User: Which surface does this antibody Fv cover on its target, a protein annotated as dinitrogenase iron-molybdenum cofactor?

Target: MDVANLLIMVIAIADWHGNVSPVFDVSDRLCVVEMIDGAELRREARSLRYRDPFGRAREVAGTGAEVLICGAVSHVFETALINARLQVLAFICGNIDSVIDAFAEGRLADSRFFMPGCFGKGQGYRFQHRRGRDRKRR

Starting design: VH: QVQLVQSGAEVKKPGASVKVSCKAFGYTFANNGVHWVRQAPGQGLEWVGWIHFDIGETNYAQKFQGRVTMTRDTSISTAYMELSRLRSDDTAVYYCARFNPNLYALDIWGQGTMVTVSS VL: DIQMTQSPSSVSASVGDRVTIACRASESISRRLNWYQQRPGKAPQLLIYAADNLHSGVPSRFSGSGSGTDFTLTINSLQPEDFATYYCQQSRSLSRTFGGGTKLEIK

Co-folded model of the target and the binder:
């Protein structure tokens, strides 16, 4: 059995000045990263303009991401994200470059990447490769 | 068990093209990256490019952009690398290798294909 | 592209010696550094992945260390079959660049 072979993956990270944004509900920027075989191919900044849960979830899904990495997120926003078919890795903190490396290496469950008091919430996170989205070419 | 078998040695003149094949046995390439790496005589390893076997997406090293084409035939578990407008400095052994996503490494390599470019 | 600088380019050593090979990246590659062994006339073989993990079947006399930009391969108690060329490779970017290689020769 192959461990999830995510040869091509797009992830989105709520971005505040190069760190994971502390609160997704009011974040206004995403860092969108396309990865091939665990290597970063490109990185793109995107704005989040909608303030309602449905609109915001559509904006994240519209990047092509299948995983959102963020800090705190309220239940109503998280539900909208899940309904938009996103996997949400919440309560993450740290420098975005370090977070990308930890995600790619399957180390994002390390306590150093969790907001204070939130370690254990990530116990179910898949940090090995997962089947990614279908091809996305530019 | 898992094995990558490449096509045989080739001798070409400058300006010609060469197409090297890489066939998987004991495992399918399905949903795997296939990497191509070359080694000129007495020199080190040089990454040429990559193809996603199922969807056919490619990425090439900049020095080969415009001269290399990687393709595959999913029905026979075979990947191909074609290099055009050959020069004498393209003389090298060309390897295919399987990417293992659990290791982030090239864990299975073909035996290599010698391509000699001479007048 | 991430440049990988490997040193020394060659080393002469005797059976039983301890040998250390260095690899430096032009920018941080975290722990995403692999080592390959290539015997004369053969394809490369994976030796170490993710800086310090021995691939299946690799003898325990091999070890890797480092993170960020500076990495080391160490061979303790060199054996006759260890005389080969060793390459580091970064796997942080898609270009998968290799170091220039270190040829390990019998003294």
């Amino acid at each position: 059995m192959d461990v999830a072979n995510l040869l091509i993956m797009v992830i989105a990270i709520a971005d505040w000045h190069g760190n994971v944004s502390p609160v997704f509900d009011v974040s206004d920027r995403l860092c969108v990263v396309e990865m091939i075989d665990g290597a970063e191919l490109r990185r793109e900044a995107r704005s989040l303009r909608y303030r309602d849960p449905f609109g915001r979830a559509r904006e994240v899904a519209g990047t092509g991401a299948e995983v959102l990495i963020c800090g705190a997120v309220s239940h109503v926003f998280e539900t909208a994200l899940i309904n938009a078919r996103l996997q949400v890795l919440a309560f993450i903190c740290g420098n975005i470059d370090s977070v990308i490396d930890a995600f790619a290496e399957g180390r994002l469950a390390d306590s150093r990447f969790f907001m204070p008091g939130c370690f254990g919430k990530g116990q179910g996170y898949r940090f090995q490769h997962r089947r990614g989205r279908d091809r996305k070419r530019r | 068990q898992v094995q990558l078998v490449q096509s045989g040695a080739e001798v070409k003149k400058p300006g010609a093209s060469v197409k090297v094949s890489c066939k998987a046995f004991g495992y399918t390439f399905a949903n795997n990256g296939v990497h191509w790496v070359r080694q000129a005589p007495g020199q080190g390893l040089e990454w040429v490019g990559w193809i996603h076997f199922d969807i056919g997406e490619t990425n090439y090293a900049q020095k080969f952009q415009g001269r290399v084409t990687m393709t595959r035939d999913t029905s026979i578990s075979t990947a191909y690398m074609e290099l055009s407008r050959l020069r004498s400095d393209d003389t090298a052994v060309y390897y295919c290798a399987r990417f293992n996503p659990n290791l982030y490494a090239l864990d299975i390599w073909g035996q290599g294909t010698m391509v000699t470019v001479s007048s | 592209d991430i440049q990988m600088t490997q040193s020394p380019s060659s080393v002469s050593a005797s059976v039983g010696d301890r040998v250390t090979i260095a690899c430096r990246a032009s920018e941080s590659i975290s722990r995403r550094l692999n080592w390959y062994q290539q015997r004369p006339g053969k394809a490369p073989q994976l030796l170490i992945y993710a800086a310090d993990n021995l691939h299946s079947g690799v003898p325990s006399r091999f070890s890797g260390s480092g993170s960020g930009t500076d990495f080391t391969l160490t061979i303790n108690s060199l054996q006759p079959e260890d005389f080969a060329t060793y390459y580091c490779q970064q796997s942080r970017s898609l270009s998968r660049t290799f170091g220039g290689g270190t040829k390990l020769e019998i003294k």

Reply: It covers the target's strand-loop-strand segment from I36 to E40, flanked by L7 and I8 and by a helix bearing D101, A104 and E105. Numbering is sequential along each chain. All structures and effects on binding here are computed, not measured. Each step is compared with the reference, the best design so far.

User: After heavy-chain L103I, does binding go down?

Reply: No, predicted binding stays about level, so the reference stands. Neither side chain steadily touches the target, although the pose shifts and heavy-chain N31 meets target N5.

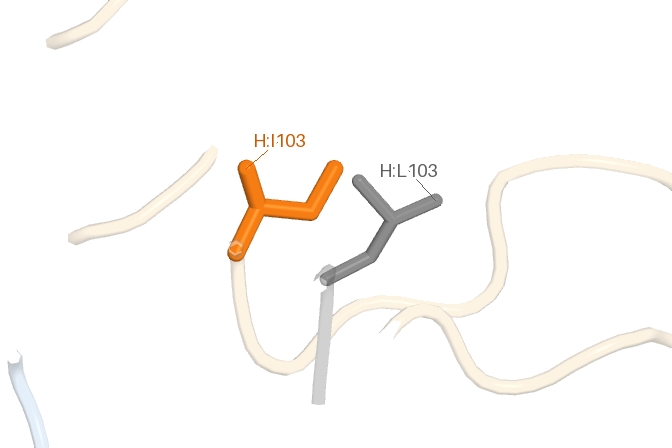
Heavy-chain L103I, old side chain gray and new orange, with no target residue (blue in other close-ups) near enough to draw. These views use one predicted model apiece and draw its polar contacts as dashes; some don't hold up in repeat predictions, and the text doesn't count them.

User: Is light-chain S30Y neutral?

Reply: No, it is predicted to be detrimental. This CDR-L1 serine rests against target D101 and hydrogen-bonds to E105. Tyrosine may be too bulky there, but the variant has no reliable pose to confirm that.

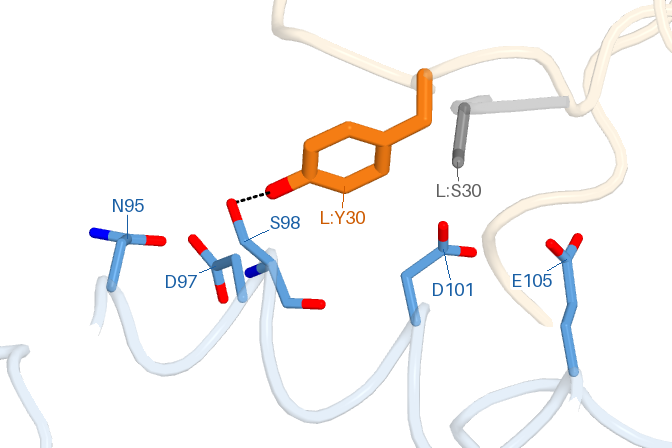
Light-chain S30Y with target D97, S98, D101 and E105.

User: What do heavy-chain G33N and light-chain R96T do?

Reply: They weaken predicted binding. The glycine grazes target L7 and D37, while the arginine hydrogen-bonds to D37's backbone, which threonine may not reach. The pose is uncertain, and neither edit can be blamed alone.

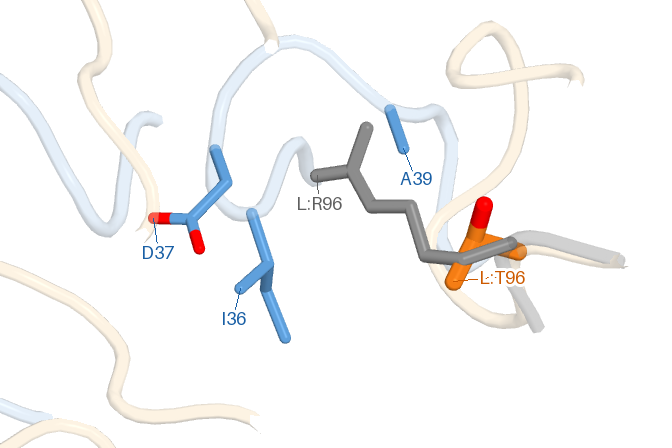
Light-chain R96T on the reference pose, with target I36, D37 and A39.

User: Does light-chain R96Y gain or lose affinity?

Reply: It gains predicted affinity and becomes the reference. Tyrosine gives up the backbone hydrogen bond and only brushes target D37 and A39. However, nearby light-chain L94 now lies against target A39 and forms a backbone-to-backbone hydrogen bond with E40, suggesting that CDR-L3 sits better along the strand.

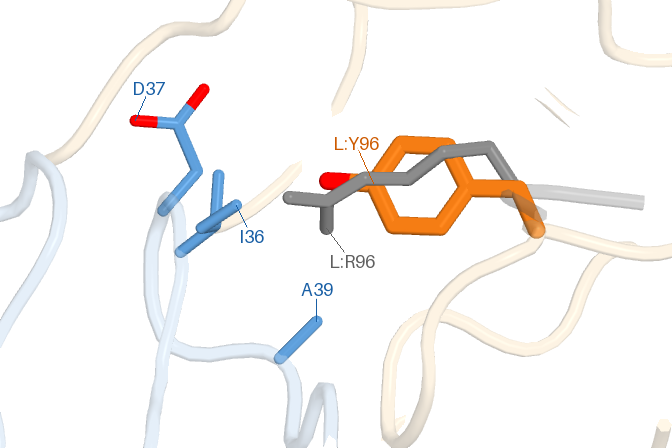
Light-chain R96Y with target I36, D37 and A39.

User: Heavy-chain I55V with light-chain S93G: better, worse or tie?

Reply: Far worse, as predicted, with no dependable pose. The isoleucine has no steady contact and the serine only skims target A39 and E40, so contacts explain little. Glycine might loosen CDR-L3.

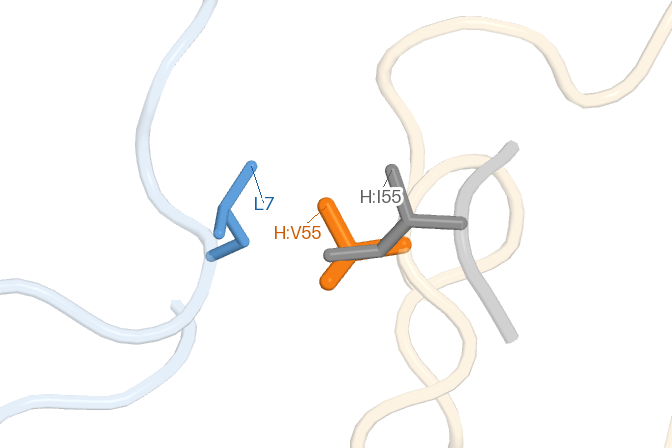
Heavy-chain I55V on the reference pose, with target L7.

User: After heavy-chain G33V and F99S, does binding go down?

Reply: No, predicted binding goes up, and both edits enter the reference. Valine in CDR-H1 packs against target I36 and D37, where glycine only grazed D37. Serine in CDR-H3 replaces a ring's contact with D37 by a hydrogen bond, plausibly suiting an aspartate better, though neither edit is isolated.

The pose shifts: heavy-chain H35 and W50 lose their hydrogen bonds to target D37, heavy-chain Y104 moves against it, and light-chain R31 engages target E105 and R107.

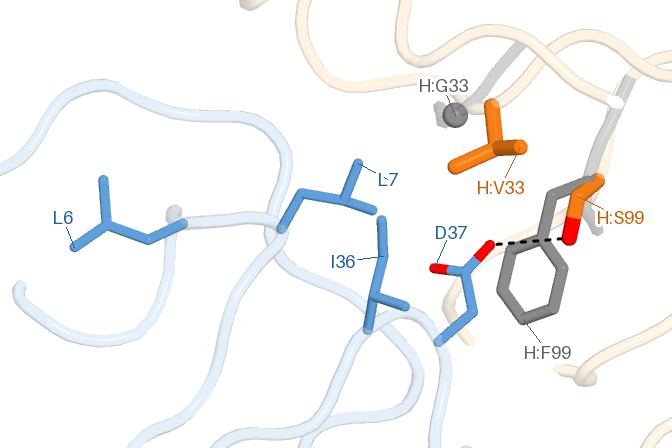
Heavy-chain G33V and F99S with target L6, L7, I36 and D37.

User: Is heavy-chain N31I with light-chain R32H neutral?

Reply: No, it is predicted to be very detrimental, leaving the pose unresolved. The asparagine contacts target R135. The arginine forms salt bridges with target D101 and E105 and hydrogen-bonds to G38's backbone. Shorter, mostly uncharged histidine probably cannot replace that network, although both edits may contribute.

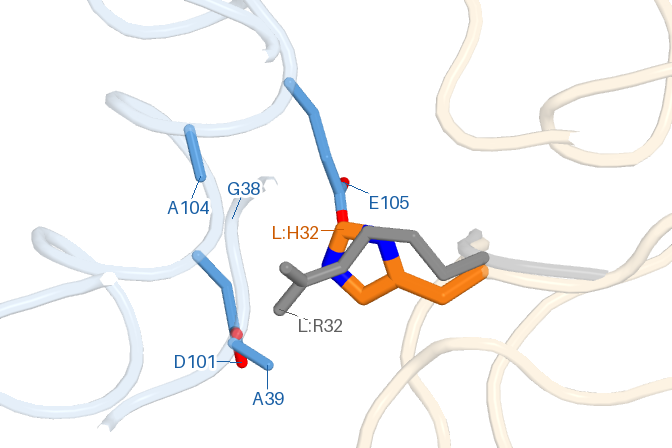
Light-chain R32H on the reference pose, with target G38, D101 and E105.

User: What does light-chain S30T do?

Reply: It greatly weakens predicted binding. Threonine keeps serine's contacts with target D101 and E105 but loses its hydrogen bond to R107. Light-chain R31 also lets go of target E105 and R107, so the extra methyl may nudge the loop out of place.

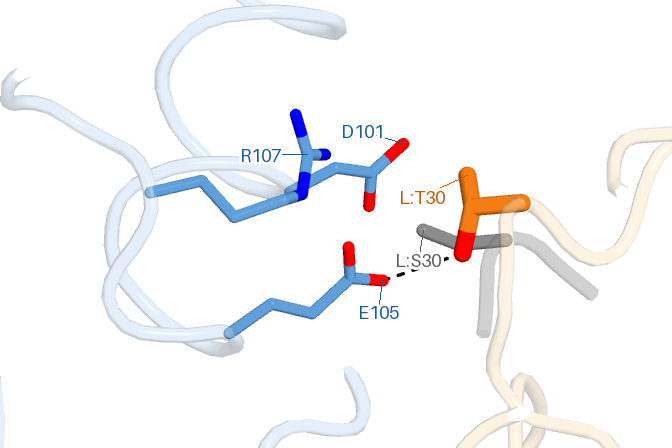
Light-chain S30T with target D101, E105 and R107.

User: Does heavy-chain N102Q gain or lose affinity?

Reply: Neither; modelled affinity is about the same, and the reference stays. Asparagine brushes target R131, and the longer glutamine reaches R130 through G132 just as lightly.

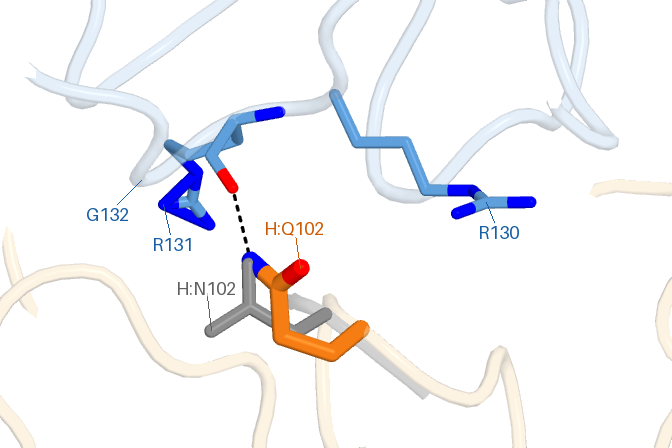
Heavy-chain N102Q with target R130, R131 and G132.

User: Heavy-chain N31Y with light-chain S30N: better, worse or tie?

Reply: Far worse in the prediction, without a trustworthy pose. The original heavy-chain residue contacts target R135, and the light-chain serine hydrogen-bonds to target E105 and R107. The loss fits that serine's earlier sensitivity, but the edits are not separated.

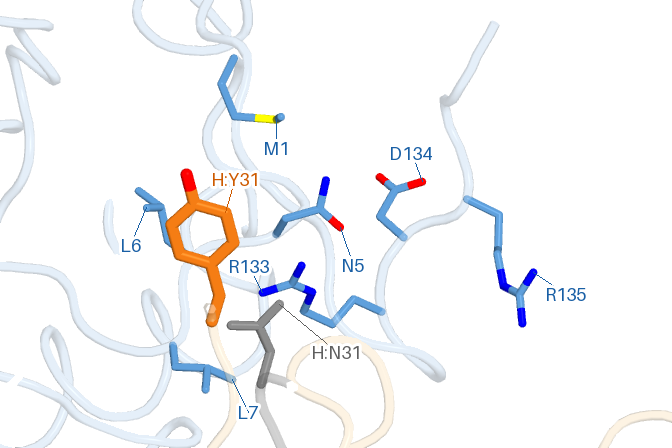
Heavy-chain N31Y with target N5, L6, L7 and R135.

User: After heavy-chain N102E and L106F, does binding go down?

Reply: Yes, predicted binding falls. Glutamate loses asparagine's faint contact with target R131, and neither residue at heavy-chain 106 steadily meets the target. The effect may be indirect: the pose shifts, heavy-chain E57 gains a salt bridge to target R42, and light-chain R31 loses its backbone hydrogen bond to target E105.

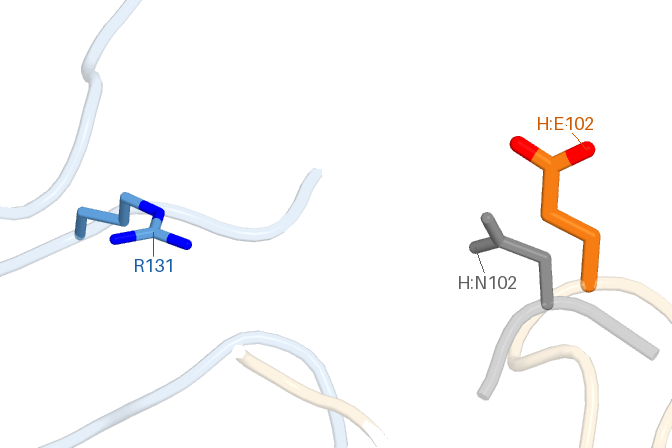
Heavy-chain N102E with target R131.

User: What do heavy-chain V33P and Y104L do?

Reply: They sharply weaken predicted binding, and no clear pose emerges. Valine covers target I36 and D37, while tyrosine lies against D37, G38, A104 and R131 and hydrogen-bonds to A104's backbone. Proline may distort CDR-H1, and leucine lacks both ring and hydroxyl; either could matter.

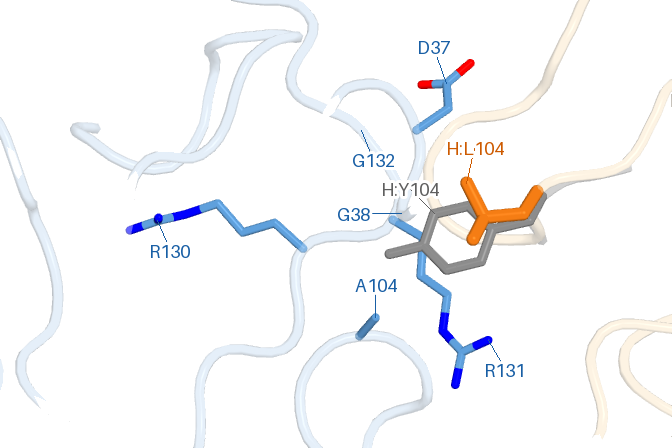
Heavy-chain Y104L on the reference pose, with target D37, G38, A104 and R131.

User: Does heavy-chain Y104F gain or lose affinity?

Reply: It loses predicted affinity. The ring still meets target D37, G38 and A104, but the hydrogen bond to A104 and the contact with R131 disappear. The hydroxyl appears useful in this reference.

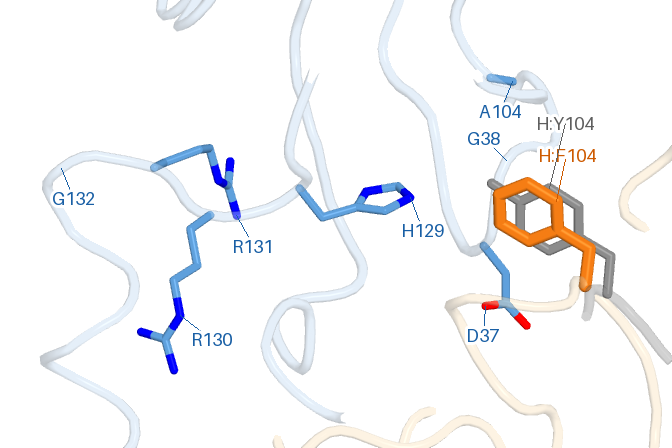
Heavy-chain Y104F with target D37, G38, A104 and R131.

User: Heavy-chain P101Y with Y104E: better, worse or tie?

Reply: Far worse by computation, with the pose uncertain. Proline only skims target D37, R130 and R131, but may shape CDR-H3. Glutamate removes the ring and could bring negative charge near target D37. Their shares are unknown.

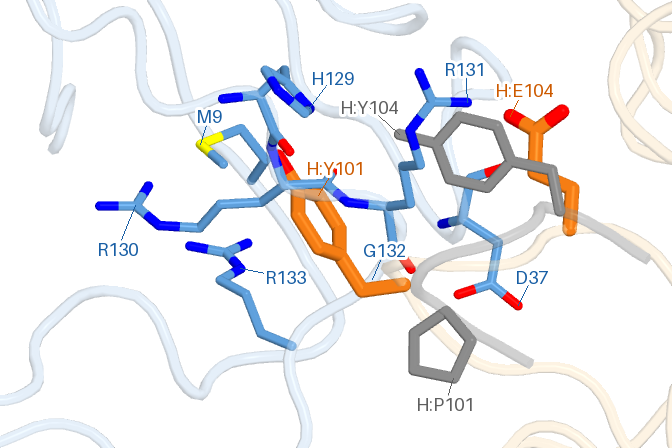
Heavy-chain Y104E and P101Y on the reference pose, with target D37, R130 and R131.

User: After light-chain I29V and Y96R, does binding go down?

Reply: No, predicted binding rises, making this the reference. Valine, like isoleucine, hardly touches target E105. The tyrosine has no steady contact by now, whereas the restored arginine packs against target D37, forms a salt bridge with it and hydrogen-bonds to its backbone.

Heavy-chain H35 regains its bond to target D37, and heavy-chain N102 meets target G132, while heavy-chain V33 and Y104 release target I36 and A104, respectively. Since tyrosine beat arginine earlier, the preference may depend on the reshaped surroundings of D37, though the valine could also contribute.

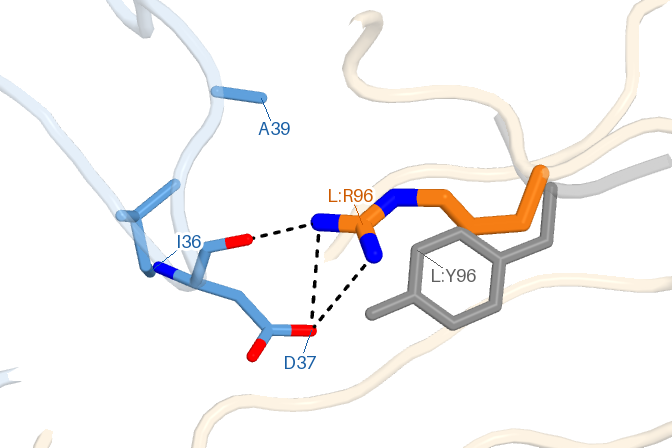
Light-chain Y96R with target I36, D37 and A39.

User: Is heavy-chain S99D with light-chain D52L neutral?

Reply: No, it is predicted to be highly detrimental, with no reliable pose. The serine hydrogen-bonds to target D37, which an aspartate would probably repel. Light-chain D52 has no steady target contact, but its edit could act indirectly.

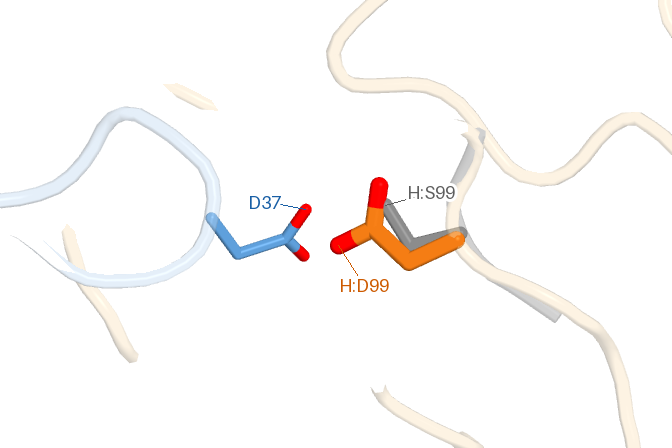
Heavy-chain S99D on the reference pose, with target D37.

User: What do heavy-chain N31F and N102D do?

Reply: Nothing notable; predicted binding holds steady, and neither is kept. Phenylalanine packs against target V3 and L6, where asparagine grazed L6, L7 and R130. Aspartate trades packing on target G132 for glancing contacts with H129, R131 and R135. The effects may cancel, or both may be small.

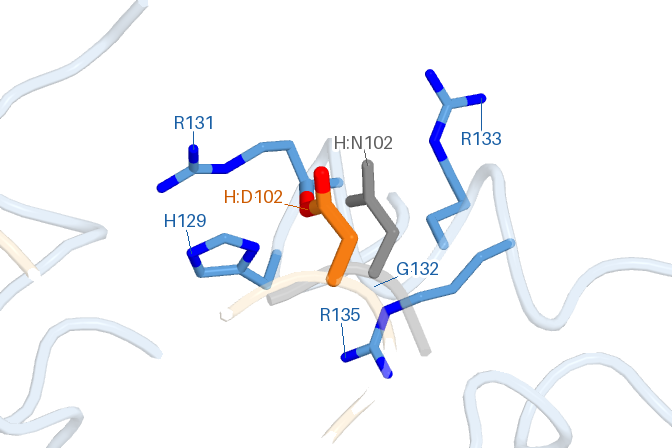
Heavy-chain N102D with target H129, R131, G132 and R135.

User: Which design is best overall?

Reply: The one carrying heavy-chain G33V and F99S and light-chain I29V, with light-chain R96 restored. Its predicted binding is far better than the start's.

Final design: VH: QVQLVQSGAEVKKPGASVKVSCKAFGYTFANNVVHWVRQAPGQGLEWVGWIHFDIGETNYAQKFQGRVTMTRDTSISTAYMELSRLRSDDTAVYYCARSNPNLYALDIWGQGTMVTVSS VL: DIQMTQSPSSVSASVGDRVTIACRASESVSRRLNWYQQRPGKAPQLLIYAADNLHSGVPSRFSGSGSGTDFTLTINSLQPEDFATYYCQQSRSLSRTFGGGTKLEIK

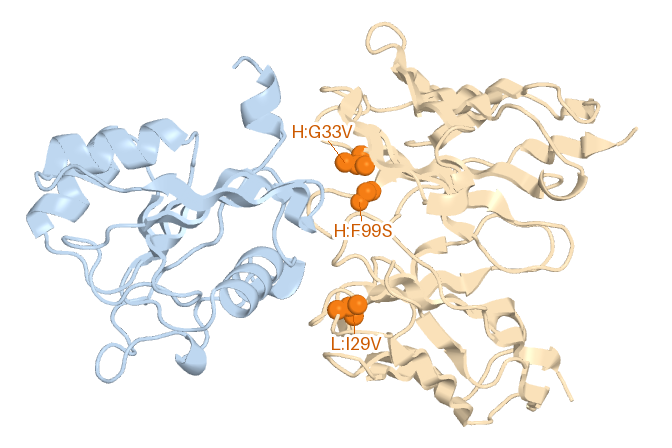
The final complex, target pale blue and binder pale orange, with side chains that differ from the start as orange spheres.

User: What does this target want from a binder?

Reply: The predictions favor surrounding target D37 with hydrogen-bond donors and positive charge, from heavy-chain H35 and S99 and, in that setting, light-chain R96. A compact valine at heavy-chain 33 and a tyrosine at heavy-chain 104 pack against the same loop.

At the helix, they favor light-chain R32 and R92 opposite the target's acidic residues, and small, polar serine at light-chain 30. Heavy-chain W50, H52 and I55 cover the hydrophobic target patch of L7, I8 and I36, while light-chain L94 follows the strand.

They argue against enlarging light-chain S30 or replacing heavy-chain Y104. Less directly, paired edits warn against losing light-chain R32 or placing acidic side chains beside target D37.